Biochemist: The target is thiol reductase thioredoxin from an unclassified Parabacteroides: MGTIHLNKESFAARVSDVLESGQWKYLGDKPAIIDFFATWCGPCQALAPTLDAAAERFADQIYVYKVDVDEEPELASLFNIRSIPTLLFVPMQGKPKINVGLMSKSDIDFAVKNVLLQK

The starting nanobody, numbered sequentially along its chain: QVQLQESGGGLVQAGGSLRLSCAASRSLNNIIVMNWYRQPPGMQRELVATIRASGSTDYADSVKGRFTISRDRARNTVYLQMNSLKPEDTGVYYCNAKDIYDDDEDDDGYWGQGTQVTVSS

Co-folded model of the target and the binder:
């Protein structure tokens, strides 16, 4: 299972209709990582293979999404994305958790296991 | 954390108009919903108007067609334009905001201190 690009419409269908509802309710059947990136961003490109590998390691347990901040300014604004890359960790319950900047494989694995896959 | 400050309340004759302002201490970017509530004398607080991150709005039936909620992101401010005011609109008006990241147990959001609106007959 690879990474999946989101736009505003697919975000509303797969993740949350929060922009219209005013309430955070996660709609997915598995927790998720959302990578906020831009095509010109060198550190974002450096993170991509690490994130692709995580998507494969956790393929049946999580979704891994990508949002291009240049194409989706409303989504970037919603989460107050000021620096890229930024990873958003979306658990099954509760509000999302944010990590600004690069993450190592071990940092991503720790966050997946402790934020997304724990009860 | 966000601090909210209401202003624009006062005494007005029935049929008159007021505009309330709610200034936020920081950007409204990660605010998912802003609400106006009011508390009439001796009664419980009630929801009056809602504006969502998308810009969509909802109103209590008692104020539809008379009140308009709006947002100015550049000034970090939400407004309530109140037209055709009635004595029944008298009360303390409160601004309320909920943030996408704040994980409180009550999910009650942030509240302003309120501004008094009094509509005389």
């Amino acid at each position: 299972m690879g990474t999946i690009h989101l736009n505003k419409e697919s975000f509303a269908a797969r993740v949350s209709d929060v922009l219209e509802s005013g309430q955070w309710k996660y709609l997915g059947d598995k927790p998720a990582i959302i990578d906020f990136f831009a095509t010109w961003c060198g550190p974002c490109q450096a993170l991509a293979p690490t994130l692709d590998a995580a998507a494969e390691r956790f393929a049946d347990q999580i979704y891994v999404y990508k949002v291009d901040v240049d194409e989706e300014p409303e989504l970037a604004s919603l989460f107050n994305i000021r620096s890229i890359p930024t990873l958003l960790f979306v658990p099954m319950q509760g509000k999302p958790k944010i990590n600004v900047g690069l993450m190592s494989k071990s940092d991503i694995d720790f966050a997946v296991k402790n934020v997304l896959l724990q009860k | 954390q966000v601090q909210l400050q209401e202003s624009g309340g006062g005494l007005v004759q029935a049929g008159g108009s007021l505009r309330l302002s709610c200034a936020a201490s920081r950007s409204l970017n990660n605010i998912i919903v802003m609400n106006w509530y009011r508390q009439p004398p001796g009664m419980q607080r009630e929801l009056v108007a809602t504006i969502r991150a998308s810009g969509s709005t909802d109103y209590a039936d008692s104020v539809k067609g008379r009140f308009t909620i709006s947002r100015d992101r550049a000034r970090n401010t939400v407004y309530l334009q109140m037209n055709s005011l009635k004595p029944e609109d008298t009360g303390v008006y409160y601004c309320n905001a909920k943030d996408i990241y704040d994980d409180d147990e009550d999910d009650d959001g942030y509240w302003g201190q309120g501004t008094q609106v009094t509509v005389s007959s």

Structural biologist: All structures and binding effects here are model predictions, so experiments might show something different.

Biochemist: Does the nanobody's L28N/D103Q variant show enhanced affinity over the starting design?

Structural biologist: No, predicted affinity is greatly diminished. L28 in CDR1 makes no lasting contact with the target, while D103 in CDR3 forms a salt bridge with the target's K97. Glutamine removes that charge, but the variant has no reliable pose, and this pair alone cannot tell us which swap is responsible.

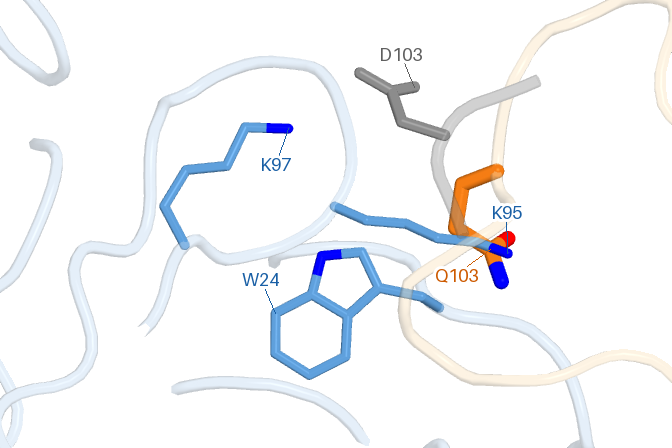
D103Q, with the variant overlaid on the earlier pose near target W24, K95 and K97; the old side chain is gray, the new one orange and target residues blue. Throughout, dashed lines are the polar contacts of just the one model drawn; some don't hold up in repeat predictions, and the text doesn't count them.

Biochemist: Should D103Q on its own be avoided?

Structural biologist: In this design, yes: predicted binding drops sharply, and again no convincing pose emerges. Glutamine can hydrogen-bond but cannot form a salt bridge, so I infer that the starting interface leans on the charge pairing with target K97.

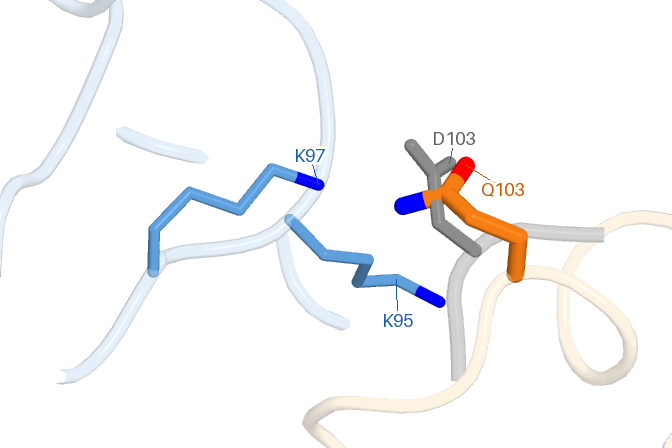
D103Q beside target K95 and K97.

Biochemist: What's the verdict on D102L?

Structural biologist: Unfavourable, with much weaker predicted binding. D102 in CDR3 hydrogen-bonds to target K95 through its backbone, which leucine could do too, so that contact doesn't explain why the model fails to place the variant. Perhaps the aspartate helps shape the loop, or its charge suits the nearby lysines.

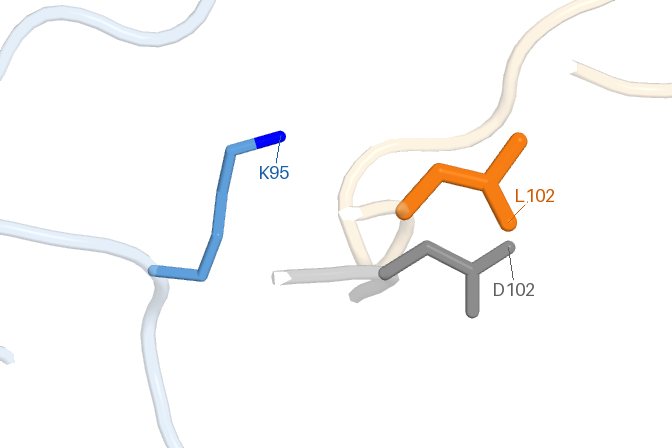
D102L beside target K95.

Biochemist: Tell me what S56L/D99K does to affinity for the target.

Structural biologist: It lowers it greatly in the prediction, leaving no dependable pose. S56 in CDR2 hydrogen-bonds to target E20, and the backbone of D99 in CDR3 bonds to target K95. Leucine lacks serine's hydroxyl, and the new lysine may be repelled by K95. Either could do harm.

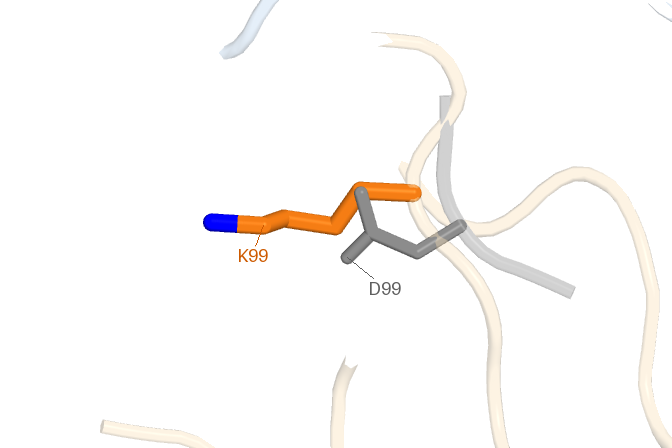
D99K, with no target residue close enough to be drawn.

Biochemist: What is the expected binding outcome of N30I?

Structural biologist: Probably much diminished binding. N30 in CDR1 rests against N80, in a target loop, and with isoleucine the binding mode becomes uncertain. A wholly nonpolar side chain may be a poor neighbour for that polar amide.

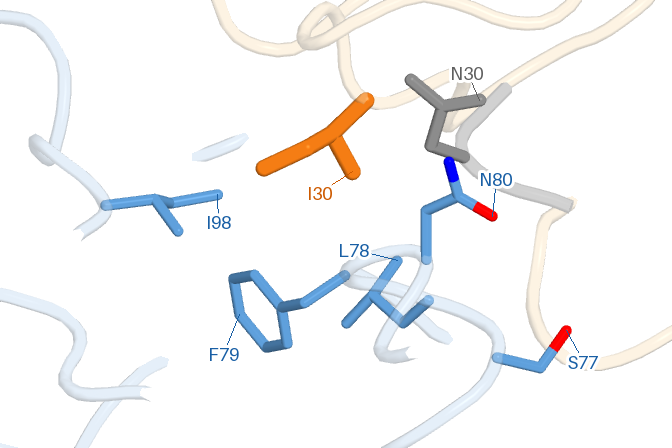
N30I among target S77, L78, F79, N80 and I98.

Biochemist: Would S54Y/I100F strengthen how the binder grips the target?

Structural biologist: No, the modelled grip weakens severely. S54 in CDR2 lies against target L19 and E20, hydrogen-bonding to the backbone of L19 and to E20. I100 in CDR3 nestles against target W24 and F79. The new rings might disturb either fit, but without a trustworthy pose I can't say which.

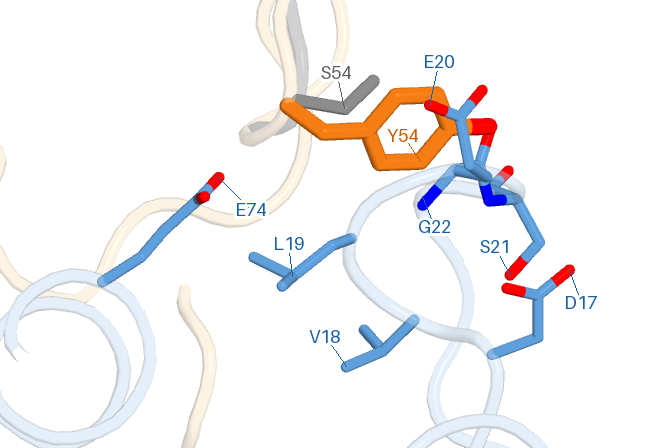
S54Y, with the variant overlaid on the earlier pose near target L19, E20 and E74.

Biochemist: Does the N29Q variant show enhanced affinity over the running best?

Structural biologist: No, predicted affinity is diminished, though less drastically. N29 in CDR1 hydrogen-bonds to S77 on a target helix. Glutamine offers the same amide one carbon farther out, yet yields no settled pose, suggesting that reach matters here.

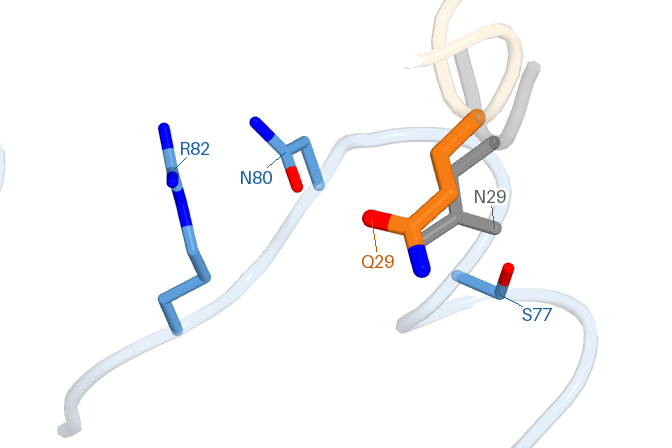
N29Q near target S77, N80 and R82.

Biochemist: Should R52H/S54N be avoided?

Structural biologist: Yes, computed binding falls steeply. R52 in CDR2 lies along target E20, S21 and G22, hydrogen-bonding to the backbone of E20 and S21, while S54 holds L19 and E20 next door. Both swaps alter how the loop can meet this helix end, and the model cannot dock the result with confidence. Their effects can't be separated.

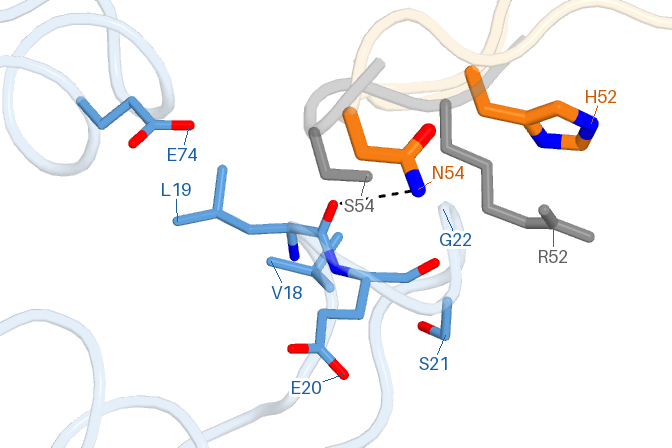
R52H/S54N beside target L19, E20, S21 and G22.

Biochemist: What's the verdict on D102L/D103G?

Structural biologist: Unfavourable: predicted binding is far weaker, with no clear pose. CDR3 gives up neighbouring negative charges where it bonds to target K95 and pairs with target K97. Glycine may also loosen the loop, but D102L is already damaging alone, so we learn little about glycine itself.

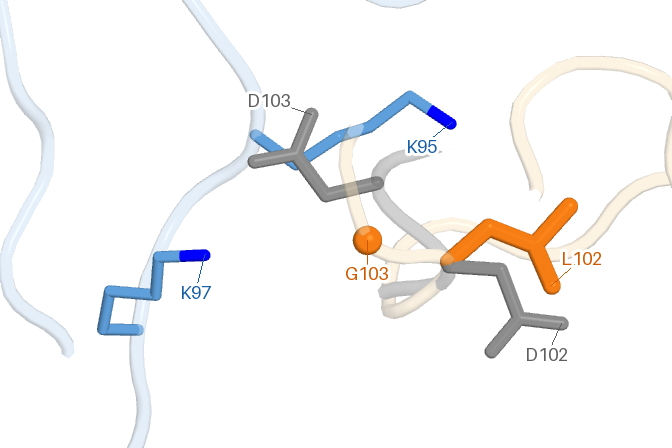
D102L/D103G beside target K95 and K97.

Biochemist: Tell me what Y101I does to affinity.

Structural biologist: It lowers predicted affinity by a large margin. Y101 in CDR3 sits in a hydrophobic patch formed by target F79, L88, P96 and I98, and hydrogen-bonds to the backbone of F79. Isoleucine gives no reliable pose. Being hydrophobic seems insufficient, as it lacks tyrosine's reach, flat ring and hydroxyl.

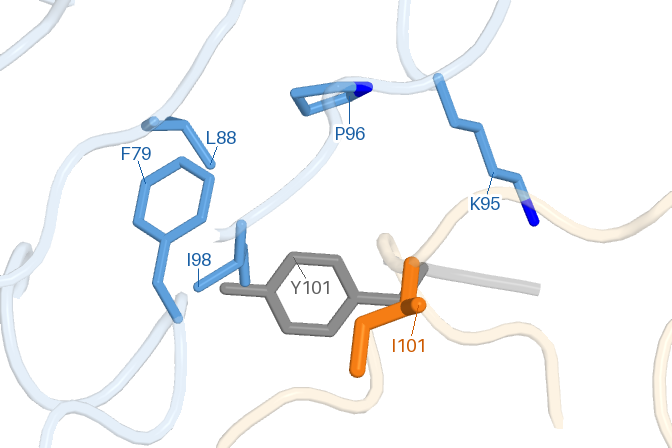
Y101I among target F79, L88, P96 and I98.

Biochemist: What is the expected binding outcome of Y101W/D103Q?

Structural biologist: Probably far poorer binding, and the pose is unresolved. Tryptophan keeps an aromatic ring for the patch around target F79, but is bulkier and lacks the hydroxyl. Since D103Q alone already does heavy damage in this design, tryptophan doesn't get a fair test.

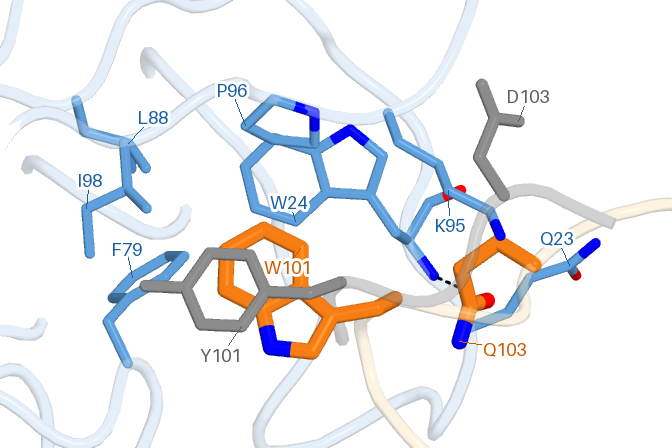
Y101W/D103Q near target W24, F79, L88, K95, P96 and I98.

Biochemist: Would A53Y/K98D strengthen the binder's grip?

Structural biologist: Yes, it strengthens predicted binding, and the pair joins the running best. In CDR2, A53 touches only target L19, whereas Y53 also reaches E74 and L78 and hydrogen-bonds to S77 and the backbone of L78. In CDR3, K98 has no stable partner, whereas D98 forms a salt bridge with target K95.

Filling space between the helices and complementing the lysine could both help. Together they apparently outweigh the loss of the binder's N29 bond to S77, its N30 contact with N80 and its S54 packing against L19.

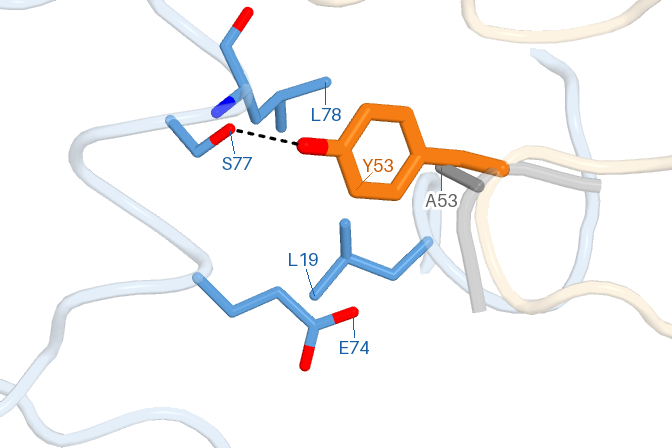
A53Y beside target L19, E74, S77 and L78.

Biochemist: Does adding S54G/Y101E enhance affinity over the running best?

Structural biologist: No, computed affinity is heavily diminished, and no credible pose remains. Glycine removes the hydroxyl available to target L19 and E20, while glutamate offers a charge to the greasy patch around target F79. Burying a charge is usually costly, so I suspect Y101E, though neither swap is isolated.

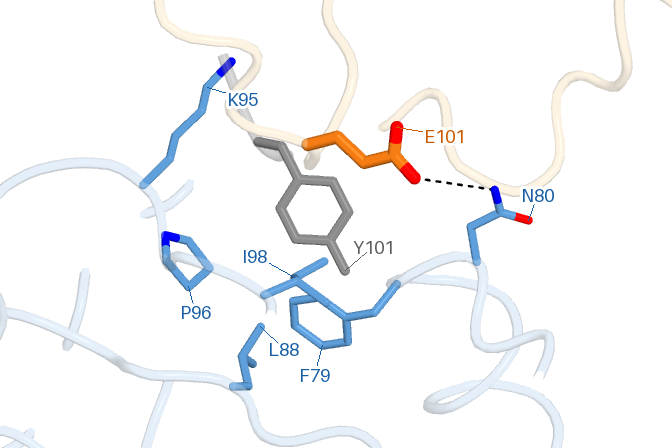
Y101E near target F79, L88, P96 and I98.

Biochemist: Should R52K/Y101L be avoided?

Structural biologist: Yes, predicted binding drops. K52 still lies against target S21 and G22 and bonds to the backbone of E20, but loses arginine's bond to S21. L101 keeps target P96 and I98, yet gives up F79, L88 and the hydrogen bond. The binder's I100 picks up target L78, apparently too little compensation. Leucine seems to underfill the patch, although R52K may share the blame.

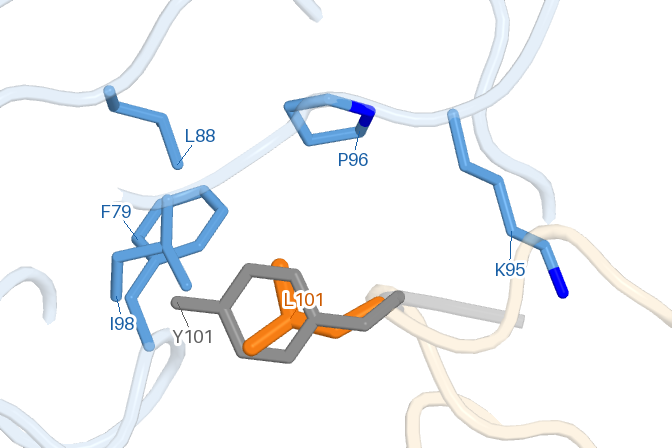
Y101L among target F79, L88, P96 and I98.

Biochemist: What's the verdict on N30T?

Structural biologist: Favourable: predicted binding improves greatly, and the swap is kept. In the running best, N30 hydrogen-bonds to the backbone of target L78. T30 only grazes L78, F79 and N80, while the binder's I100 gains contact with target P96. These contacts hardly explain so large a gain. A compact, polar threonine may let the loops settle better than isoleucine does, though isoleucine was tried in a different background.

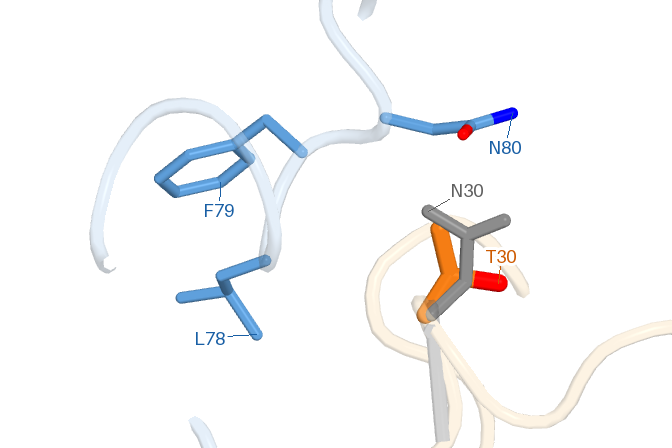
N30T beside target L78, F79 and N80.

Biochemist: Tell me what R52V/D103Q does to affinity.

Structural biologist: It raises predicted affinity, and both swaps carry forward. R52 bonds to the backbone of target S21 and leans on S21 and G22; V52 simply sits against E20 and G22, and the binder's S54 stops packing against E20. Q103 gives up aspartate's salt bridge with target K97, its touch on G94 and its bond to the K95 backbone. Instead it lies along K95 and K97 and bonds to the backbone of P96.

D103Q is very harmful in the starting design, so context evidently matters. Perhaps the binder's D98 now supplies enough charge pairing, or valine's benefit outweighs glutamine's cost.

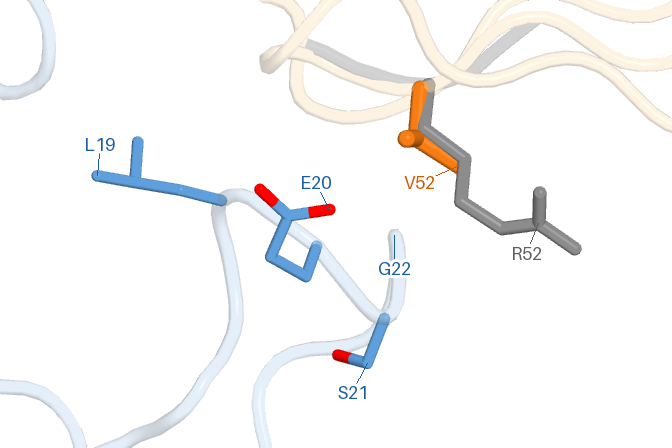
R52V near target L19, E20, S21 and G22.

Biochemist: What is the expected binding outcome of V33R/S54R?

Structural biologist: Probably improved binding, so both are kept. In CDR1, V33 rests on target G22, whereas R33 hydrogen-bonds to its backbone. R54 preserves serine's backbone-to-backbone bond with target L19, drops the other bond to L19, packs against L19 and E20, and forms salt bridges with E20 and E74. The binder's V52 shifts from E20 to S21, and Y53 loses its hydrogen bonds to S77 and L78. A long cationic side chain plausibly suits those glutamates, but the credit belongs to the pair.

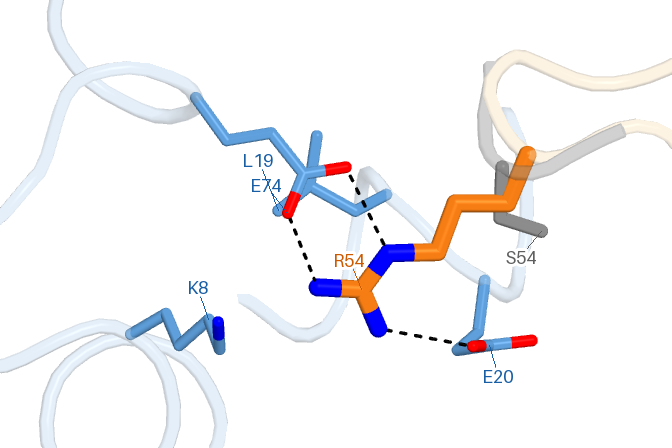
S54R near target K8, L19, E20 and E74.

Biochemist: Which design comes out best overall?

Structural biologist: The one carrying N30T/V33R/R52V/A53Y/S54R/K98D/D103Q, with a confidently modelled interface and far better predicted binding than the start: QVQLQESGGGLVQAGGSLRLSCAASRSLNTIIRMNWYRQPPGMQRELVATIVYRGSTDYADSVKGRFTISRDRARNTVYLQMNSLKPEDTGVYYCNADDIYDQDEDDDGYWGQGTQVTVSS

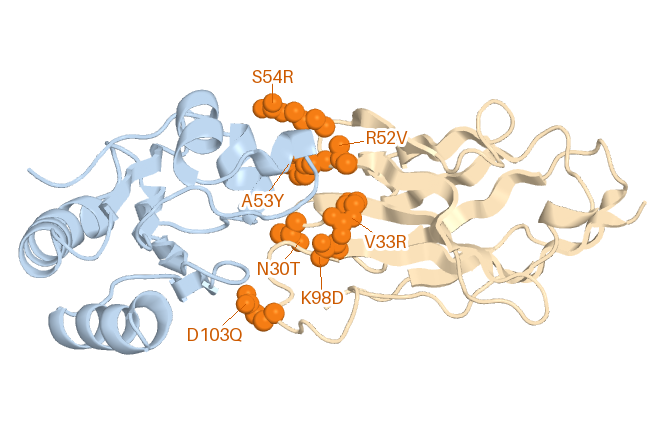
The final complex, with the target pale blue, the binder pale orange and side chains that differ from the start as orange spheres.

Biochemist: What does this target want from a binder?

Structural biologist: The predictions favour a hydrophobic core with matched charges around it. In CDR3, the binder's I100 covers target W24, F79 and P96, while Y101 meets F79, L88 and I98 and hydrogen-bonds to the F79 backbone. Target K95 is served by an acidic D98 and the backbones of D99 and D102. Glutamine at binder position 103 is accommodated only alongside other swaps.

In CDR2, they favour a compact V52 against target S21 and G22, an aromatic Y53 spanning L19 and L78, and a cationic R54 reaching E20 and E74, although each arrives as part of a pair. In CDR1, N29 bonds to target S77 in the final model, a small polar T30 sits by F79 and N80, I32 covers V18, G22 and Q23, and R33 bonds to the G22 backbone.

They argue against replacing the binder's Y101, lengthening N29, putting isoleucine at 30 or leucine at 102, and removing D103's charge from the otherwise unchanged starting design.